# Nanobody mutations at the interface with an S24 family peptidase

The target was an S24 family peptidase from Pantoea dispersa.

Target sequence: MAKGKLMGFPSPAQDYVERQISLDELCITRPSATYFMRSDSHYPAVGILKNSLLVVDSSVRPVNGSLVIASHEGQLFICRLKLSPVASLISLEDCRVLSRFDDGQADEIFGVITYIVSNTAGI

Starting nanobody, numbered sequentially along the chain: QVQLQESGGGLVQPGGSLRLSCAASGLTSPPLLMSWYRQAPGKERELVATTIAGTGSNQYADSVKGRFTISRDNAKNTVSLQMNSLKPEDTAVYYCNLGGFEGFRLGSYWGQGTQVTVSS

Predicted structure:
């Protein structure tokens, strides 16, 4: 039988049908560059609770204001990238400048935090 | 519970070699960041070498470049430090440090340390 025409009047149920949201599809653009990390501390100013899941993409180019995972002196930090007046990484742990850099210092950025998933119900 | 155990320290003459190893237990996945630090008596702890997963490169303190090599074995959750051409100033307690494991947590864990003594 030939497929019916789509111009008809779809049922009310089709008005509610949307593609199911999958967190994998939403959050993972480049799987080989995507890492999942959990915060061991609270950073409420940026919406991170202890044990929040951080989606980190090492292929995304950071921009001014990006939240990033930085490797500094053998440890990992959650930082905000500020590009002005001097390019710097601001640690969220103490809000101090972790690193200032010119073009050669960008190696400290491991990846951009693109999503934060926090469980507010299991407190 | 994650636990780290360093081994391979000891007494060695200048110019000699040692290989340090750090075995991690209690992990369900390889750590993102593995590092070696050292602390000489009366001095602050200093970074010696770091390795990071993915596309990151190994990094070394200037004082050990060309002499020390960090390596990791993700199947065994171990990190090693090959130390060649040792000098008396390399004398210290060496510590293993891991971060980003057990679901890639950002916290870090420290071993108890292993003594390296380079006697002149």
């Amino acid at each position: 039988m030939a497929k019916g025409k789509l111009m008809g009047f779809p049922s009310p149920a089709q008005d509610y049908v949307e593609r199911q949201i999958s967190l994998d599809e939403l959050c993972i653009t480049r799987p080989s560059a995507t890492y999942f990390m959990r915060s061991d501390s609270h950073y409420p100013a940026v919406g991170i609770l202890k044990n929040s899941l951080l989606v980190v993409d090492s292929s995304v180019r950071p921009v001014n204001g990006s939240l990033v995972i930085a490797s500094h002196e053998g440890q990992l930090f959650i930082c905000r990238l500020k590009l002005s007046p001097v390019a710097s990484l601001i640690s969220l742990e103490d809000c101090r400048v972790l690193s200032r850099f010119d073009d050669g210092q960008a190696d400290e950025i491991f990846g951009v935090i693109t999503y934060i998933v926090s469980n507010t119900a299991g407190i | 519970q994650v636990q780290l155990q360093e081994s391979g320290g000891g007494l060695v003459q200048p110019g000699g070699s040692l290989r340090l190893s750090c075995a991690a237990s209690g992990l369900t996945s390889p750590p993102l960041l593995m590092s070696w630090y050292r602390q000489a008596p009366g001095k602050e702890r200093e970074l010696v070498a770091t390795t990071i997963a993915g596309t990151g490169s190994n990094q070394y303190a200037d004082s050990v470049k060309g002499r020390f090599t960090i390596s990791r074995d993700n199947a065994k959750n171990t990190v090693s430090l090959q130390m060649n051409s040792l000098k008396p100033e390399d004398t210290a307690v060496y510590y293993c440090n891991l971060g980003g494991f057990e679901g890639f947590r950002l916290g870090s864990y420290w071993g108890q340390g292993t003594q390296v003594t380079v006697s002149s």

All structures and effects reported here were computed rather than measured, with each effect based on how a predicted interface was rated.

## Ile52→Tyr/Gly103→Asp/Leu106→Ile

In the starting binder, Ile52 of CDR2 lay against target Phe110. In CDR3, Gly103 grazed target Phe36 and Arg38, and Leu106 contacted target Leu76 and Ile78. Predicted binding was stronger with the three mutations, and this variant became the working design.

The binder shifted position. Its Tyr52 hydrogen-bonded to target Ser71 and touched Glu108, Ile106 met target Met37, Ile69 and Leu76, and Asp103 had no stable partner. Binder Tyr37 and Thr55 gained hydrogen bonds to target Gln75 and Glu108, respectively. These polar links may have helped, but no single mutation could be credited.

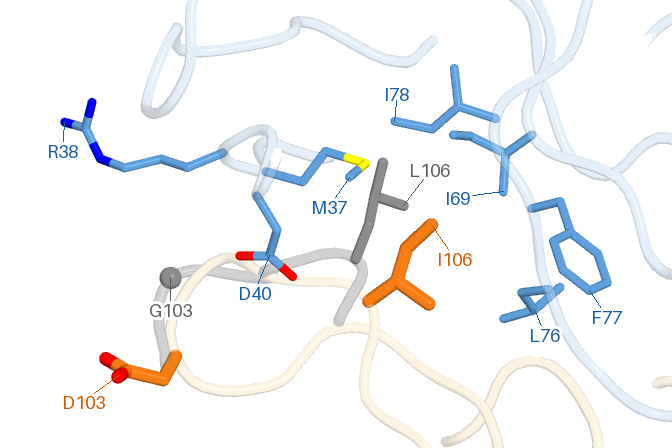
Leu106→Ile and Gly103→Asp, with old side chains in gray, new ones in orange and target residues, including Met37, Arg38, Ile69 and Leu76, in blue. Dashes in these pictures mark polar contacts in a single prediction; some don't hold up in repeat predictions, and the text doesn't count them.

## Thr55→Tyr/Phe101→Gln/Phe104→Leu

Thr55 of CDR2 hydrogen-bonded to target Glu108. In CDR3, Phe101 covered target Tyr35, Met37, Ile69 and Phe110, while Phe104 touched target Phe36 and paired with the backbone of Arg38. The combination was predicted to be severely damaging and was discarded.

The variant could not be placed reliably on the target. Putting polar glutamine against a hydrophobic patch was one plausible cause, inseparable from the other mutations.

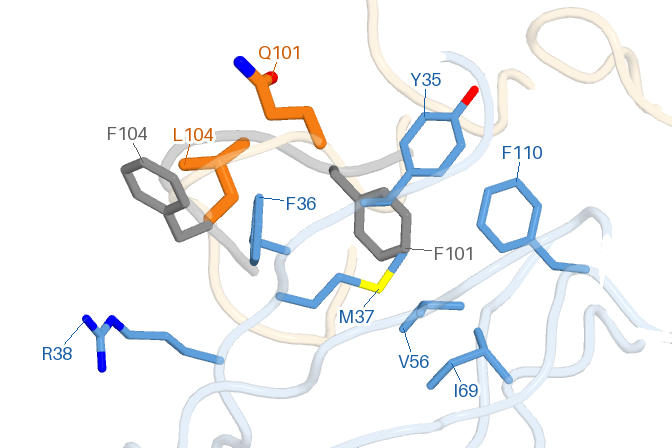
Phe104→Leu and Phe101→Gln with target Tyr35, Phe36, Met37, Arg38 and Phe110.

## Ile106→Leu

Ile106 of CDR3 rested on target Met37, Ile69 and Leu76. Restoring leucine made the modelled interaction stronger, and the mutation was kept.

Leu106 retained those partners and also reached target Phe77. Leucine branches farther from the backbone than isoleucine, which may have suited this nonpolar surface in this background.

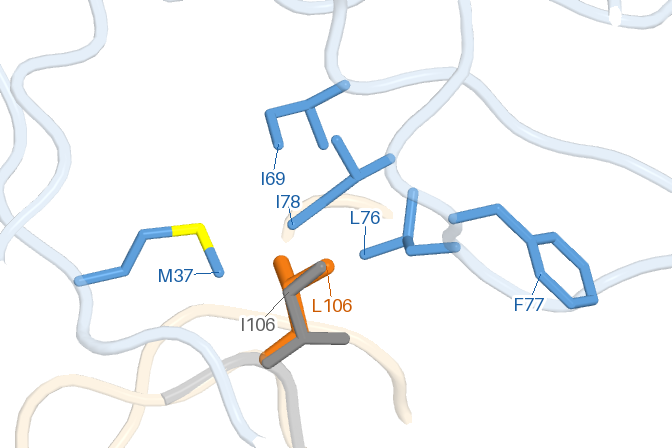
Ile106→Leu beside target Met37, Ile69, Leu76 and Phe77.

## Phe101→Trp

In the working design, Phe101 of CDR3 contacted target Tyr35 and Met37. Tryptophan here was expected to hurt binding, so phenylalanine stayed.

Trp101 additionally reached target Val56, Ile69 and Phe110 and hydrogen-bonded to the backbone of Phe36, while binder Leu106 lost target Phe77. The added contacts did not explain the decline, although the larger ring may have disturbed neighboring packing.

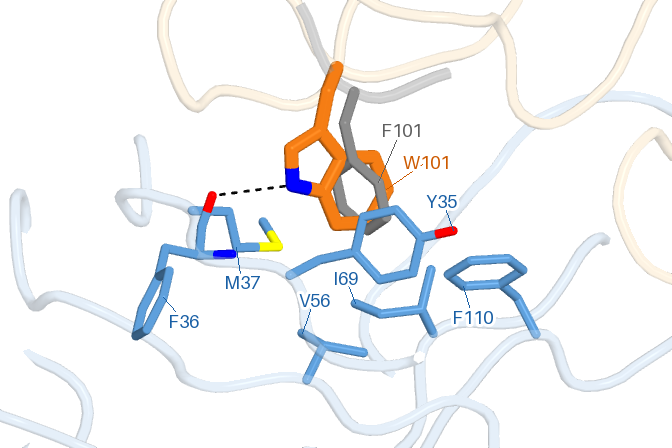
Phe101→Trp among target Tyr35, Phe36, Met37, Val56, Ile69 and Phe110.

## Gly54→Pro/Leu106→Ile

Gly54 of CDR2 had no consistent target contact, and Leu106 of CDR3 touched target Met37, Ile69, Leu76 and Phe77. The pair was predicted to be advantageous and entered the working design.

Pro54 only brushed target Phe110, and Ile106 gave up target Phe77. Binder Leu33 gained target Ser71 and Gln75, whereas binder Tyr52 lost a hydrogen bond to the backbone of target Ala106. Since leucine had been preferred at 106 in isolation, proline may have supplied the benefit by stiffening CDR2, but it was not tested alone.

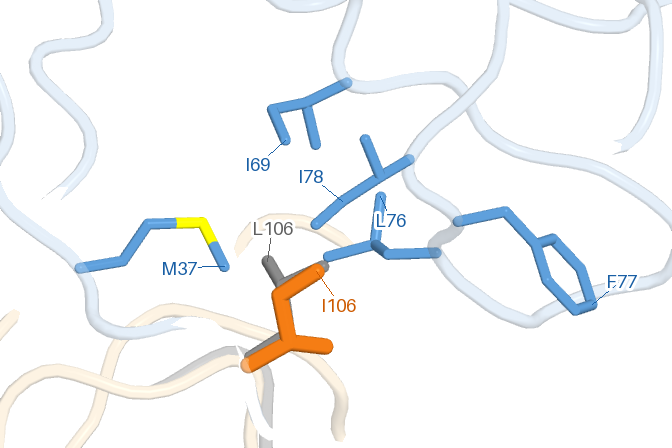
Leu106→Ile with target Met37, Ile69, Leu76, Phe77 and Ile78.

## Leu32→Ile/Tyr52→Pro/Phe101→Glu

Leu32 of CDR1 sat on target Leu76 and Phe110, Tyr52 of CDR2 on target Glu108, and Phe101 of CDR3 on target Tyr35, Met37, Ile69 and Phe110. Predicted binding was far weaker, and the variant was dropped.

No dependable bound arrangement emerged. A charge facing nonpolar residues or a proline distorting CDR2 could each have contributed.

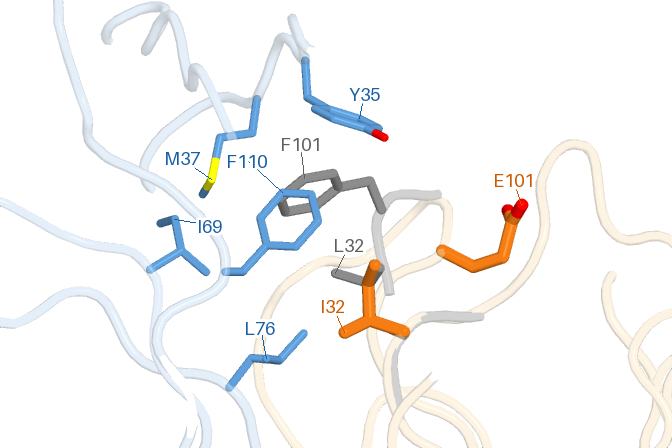
Leu32→Ile and Phe101→Glu, overlaid on the earlier design's pose, near target Tyr35, Met37, Leu76 and Phe110.

## Ser57→Gly/Asn97→Thr

Ser57 of CDR2 hydrogen-bonded to target Glu108, and Asn97 of CDR3 to target Gln75. The modelled interaction became much weaker, and neither mutation was retained.

Neither new residue engaged the target consistently. Binder Tyr37 also lost its bond to target Gln75, although binder Ser35 gained one to the backbone of target Gly74. The loss of several polar links probably outweighed that gain.

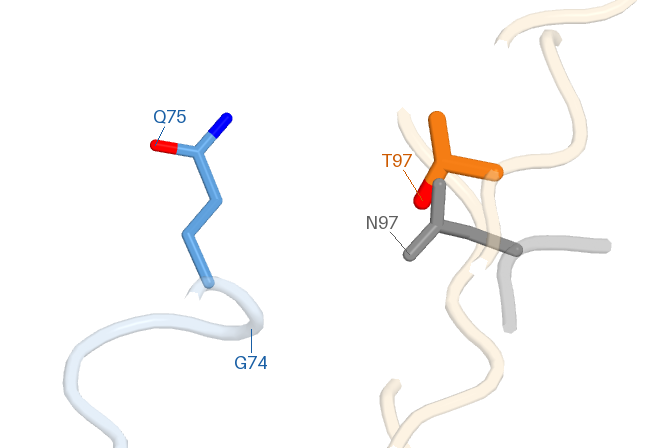
Asn97→Thr near target Gly74 and Gln75.

## Tyr52→Trp/Ser108→Asn

Tyr52 of CDR2 leaned on target Glu108, and Ser108 of CDR3 hydrogen-bonded to target Gln75. Together the mutations were predicted to be damaging, leaving the working design unchanged.

Trp52 spread over target Ser71, Leu76, Glu108 and Phe110. Binder Asn108 touched target Gln75 without a hydrogen bond, and binder Tyr37 and Asn97 lost theirs to the same residue. The bulky indole may have pushed this network out of alignment, though its effect was not isolated.

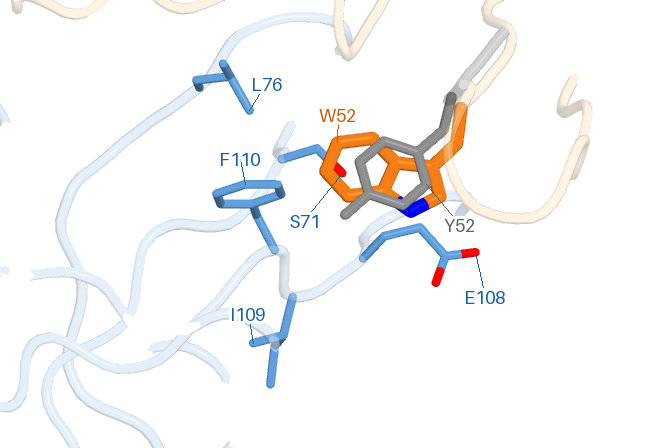
Tyr52→Trp with target Ser71, Leu76, Glu108 and Phe110.

## Arg105→Gly

Arg105 of CDR3 formed a salt bridge with target Asp40 and a hydrogen bond with target Asn51. With glycine, predicted binding was weaker, so arginine remained.

Gly105 merely skimmed target Met37 and Arg38. Binder Ile106 gained a backbone hydrogen bond with target Arg38, but binder Phe101 lost target Tyr35, Met37 and Phe110. Arginine therefore seemed both to complement an acidic site and to hold the loop in place.

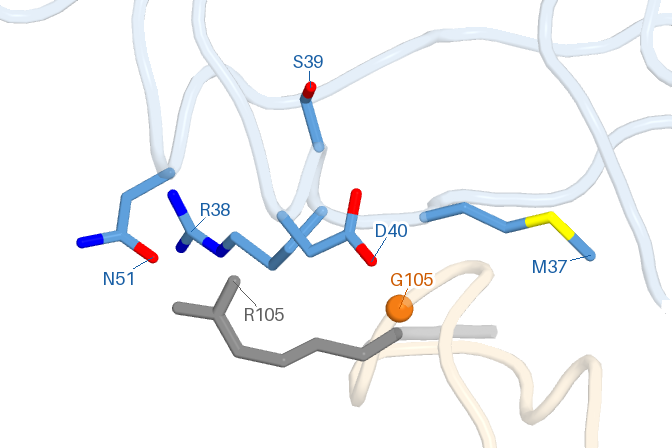
Arg105→Gly near target Met37, Arg38, Asp40 and Asn51.

## Leu32→Trp

Leu32 of CDR1 contacted target Leu76 and Phe110. The mutation weakened the modelled interaction and was not adopted.

Trp32 kept both partners and added target Tyr35, while binder Phe101 lost target Phe110. The two aromatic side chains may have competed for a patch that leucine could share more easily.

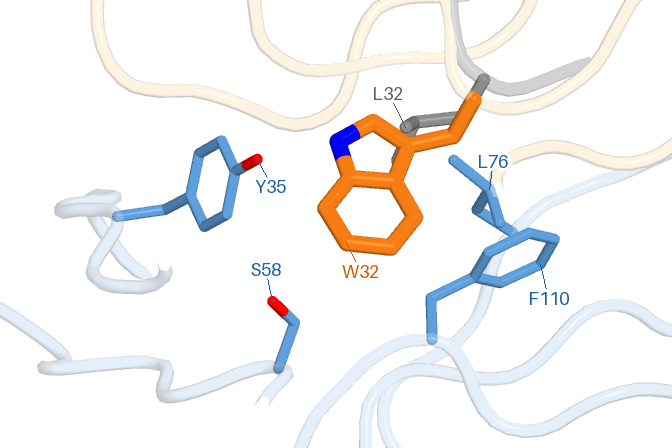
Leu32→Trp beside target Tyr35, Ser58, Leu76 and Phe110.

## Tyr52→Asp/Phe104→Arg/Ile106→Val

Tyr52 of CDR2 touched target Glu108. In CDR3, Phe104 met target Phe36 and the backbone of Arg38, and Ile106 met target Met37, Ile69 and Leu76. This set was expected to hurt binding greatly and was rejected.

The binder's placement was too uncertain to assign contacts. Repulsion was a possible cause, since the earlier arrangement would put aspartate near target Glu108 and arginine near target Arg38. Valine also offered less nonpolar surface.

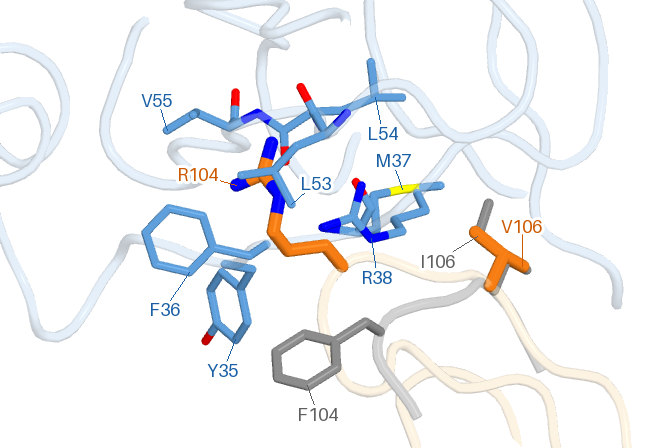
Ile106→Val and Phe104→Arg, superimposed on the earlier design's pose, with target Tyr35, Phe36, Met37 and Arg38.

## Thr55→Ser

Thr55 of CDR2 made only marginal contact with target Glu108. Serine was predicted to be tolerated, with essentially no change, and the working design kept threonine.

Ser55 hydrogen-bonded to target Glu108, as threonine had in an earlier design. Their shared hydroxyl group probably made the two interchangeable.

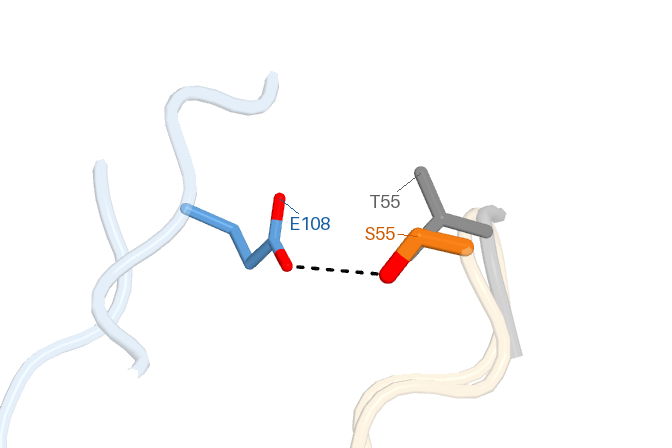
Thr55→Ser next to target Glu108.

## Tyr52→Lys/Gln59→Leu/Ile106→Trp

In CDR2, Tyr52 contacted target Glu108 and Gln59 contacted target Ala106. Ile106 of CDR3 lay on target Met37, Ile69 and Leu76. Much weaker predicted binding excluded this variant.

The binder moved, with Lys52 bonding to the backbone of target Ile109 and Leu59 touching target Asp107. Binder Trp106 kept target Leu76 and bonded to the backbone of Gly74, but lost Met37 and Ile69. Binder Leu32 and Leu33 also shed contacts. Tryptophan may have been too large for its site, although any of the mutations could have driven the shift.

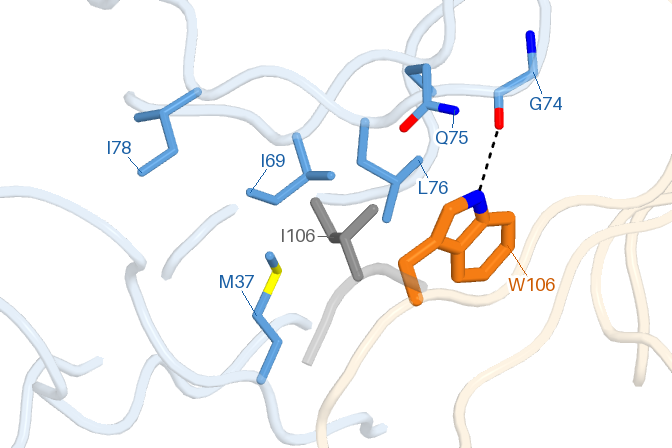
Ile106→Trp with target Met37, Ile69, Gly74 and Leu76.

## Gly99→Val

Gly99 of CDR3 scarcely reached target Leu76. Valine was expected to help binding and was carried forward.

Val99 pressed against target Gln75 and Leu76, probably filling space that glycine had left empty. This apparently outweighed losses elsewhere, including the hydrogen bond from binder Ser57 to target Glu108.

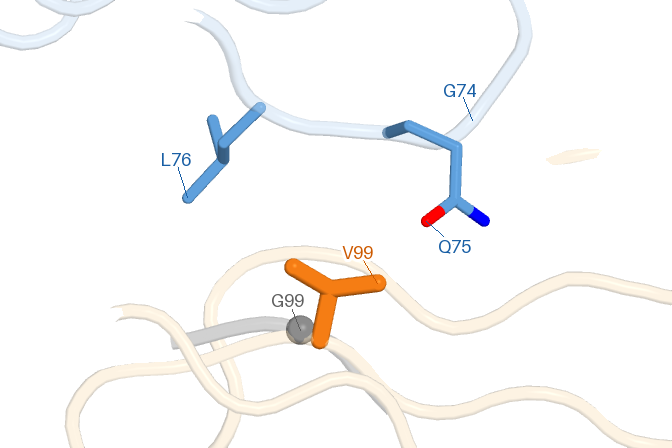
Gly99→Val beside target Gly74, Gln75 and Leu76.

## Ala53→Val/Phe101→Ile/Ser108→Asn

Ala53 of CDR2 lacked a stable target partner. In CDR3, Phe101 touched target Tyr35 and Phe110, and Ser108 hydrogen-bonded to target Gln75. The modelled interaction grew stronger, and all three mutations joined the working design.

Val53 likewise made no lasting contact, Ile101 added target Met37, and Asn108 preserved the bond to target Gln75. Binder Tyr52 gained contact with target Ser71, and binder Gln59 bonded to target Gln105. Isoleucine may have fitted the hydrophobic patch more closely, but the individual contributions were unresolved.

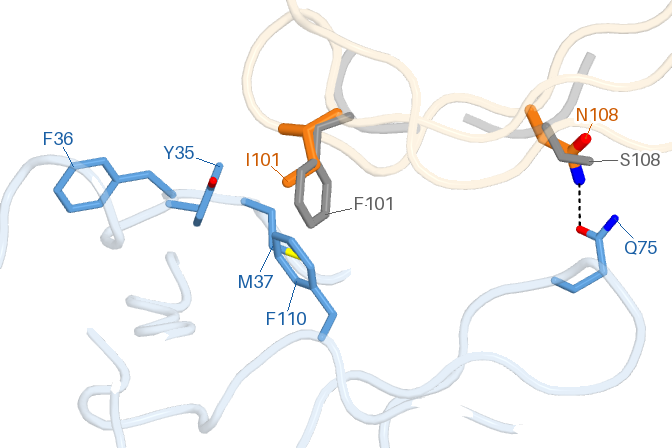
Phe101→Ile and Ser108→Asn with target Tyr35, Met37, Gln75 and Phe110.

## Val99→Gly

Val99 of CDR3 now rested on target Leu76 alone. Reversion to glycine was predicted to be damaging, so valine was retained.

Gly99 hardly contacted target Leu76, binder Ile101 lost target Tyr35 and Met37, and binder Tyr52 lost target Ser71. Valine was thus favored in two backgrounds, probably because it filled space over target Leu76.

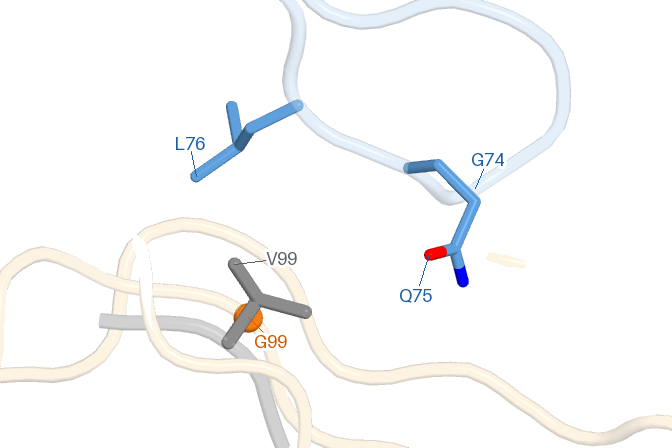
Val99→Gly near target Gly74, Gln75 and Leu76.

## The final design and the target's preferences

The best design carried Ile52→Tyr/Ala53→Val/Gly54→Pro/Gly99→Val/Phe101→Ile/Gly103→Asp/Ser108→Asn. Its predicted binding was far stronger than that of the starting nanobody, and its interface was modelled with confidence.

Final sequence: QVQLQESGGGLVQPGGSLRLSCAASGLTSPPLLMSWYRQAPGKERELVATTYVPTGSNQYADSVKGRFTISRDNAKNTVSLQMNSLKPEDTAVYYCNLVGIEDFRIGNYWGQGTQVTVSS

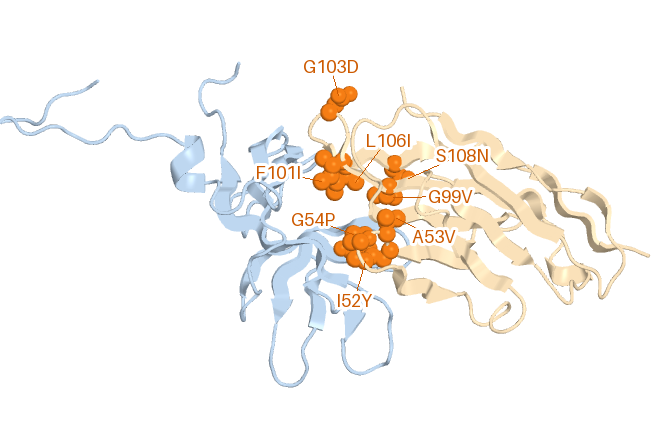
The whole final complex, with the target in pale blue, the binder in pale orange and side chains that differ from the start as orange spheres.

The predictions favored medium-sized aliphatic side chains over the target's hydrophobic surface of Tyr35, Met37, Leu76 and Phe110. Binder Leu32, Leu33, Val99, Ile101 and Ile106 covered it, and leucine also suited position 106. Alongside them, binder Phe104 lay on target Phe36 and paired with the backbone of Arg38, although it was never mutated alone.

Around this core, the favored designs had matched polar partners. Binder Tyr37, Asn97 and Asn108 hydrogen-bonded to target Gln75, and binder Arg105 engaged target Asp40 and Asn51. Near target Glu108, the binder carried tyrosine at 52 and a small hydroxyl-bearing residue at 55.

The predictions argued against tryptophan at binder position 32 or 101, despite its extra contacts, and against glycine at 99 or 105. With less certainty about the mutation responsible, they also disfavored combinations that put a polar residue at 101, a charge or proline at 52, or tryptophan at 52 or 106, or that broke the hydrogen bonds to target Gln75.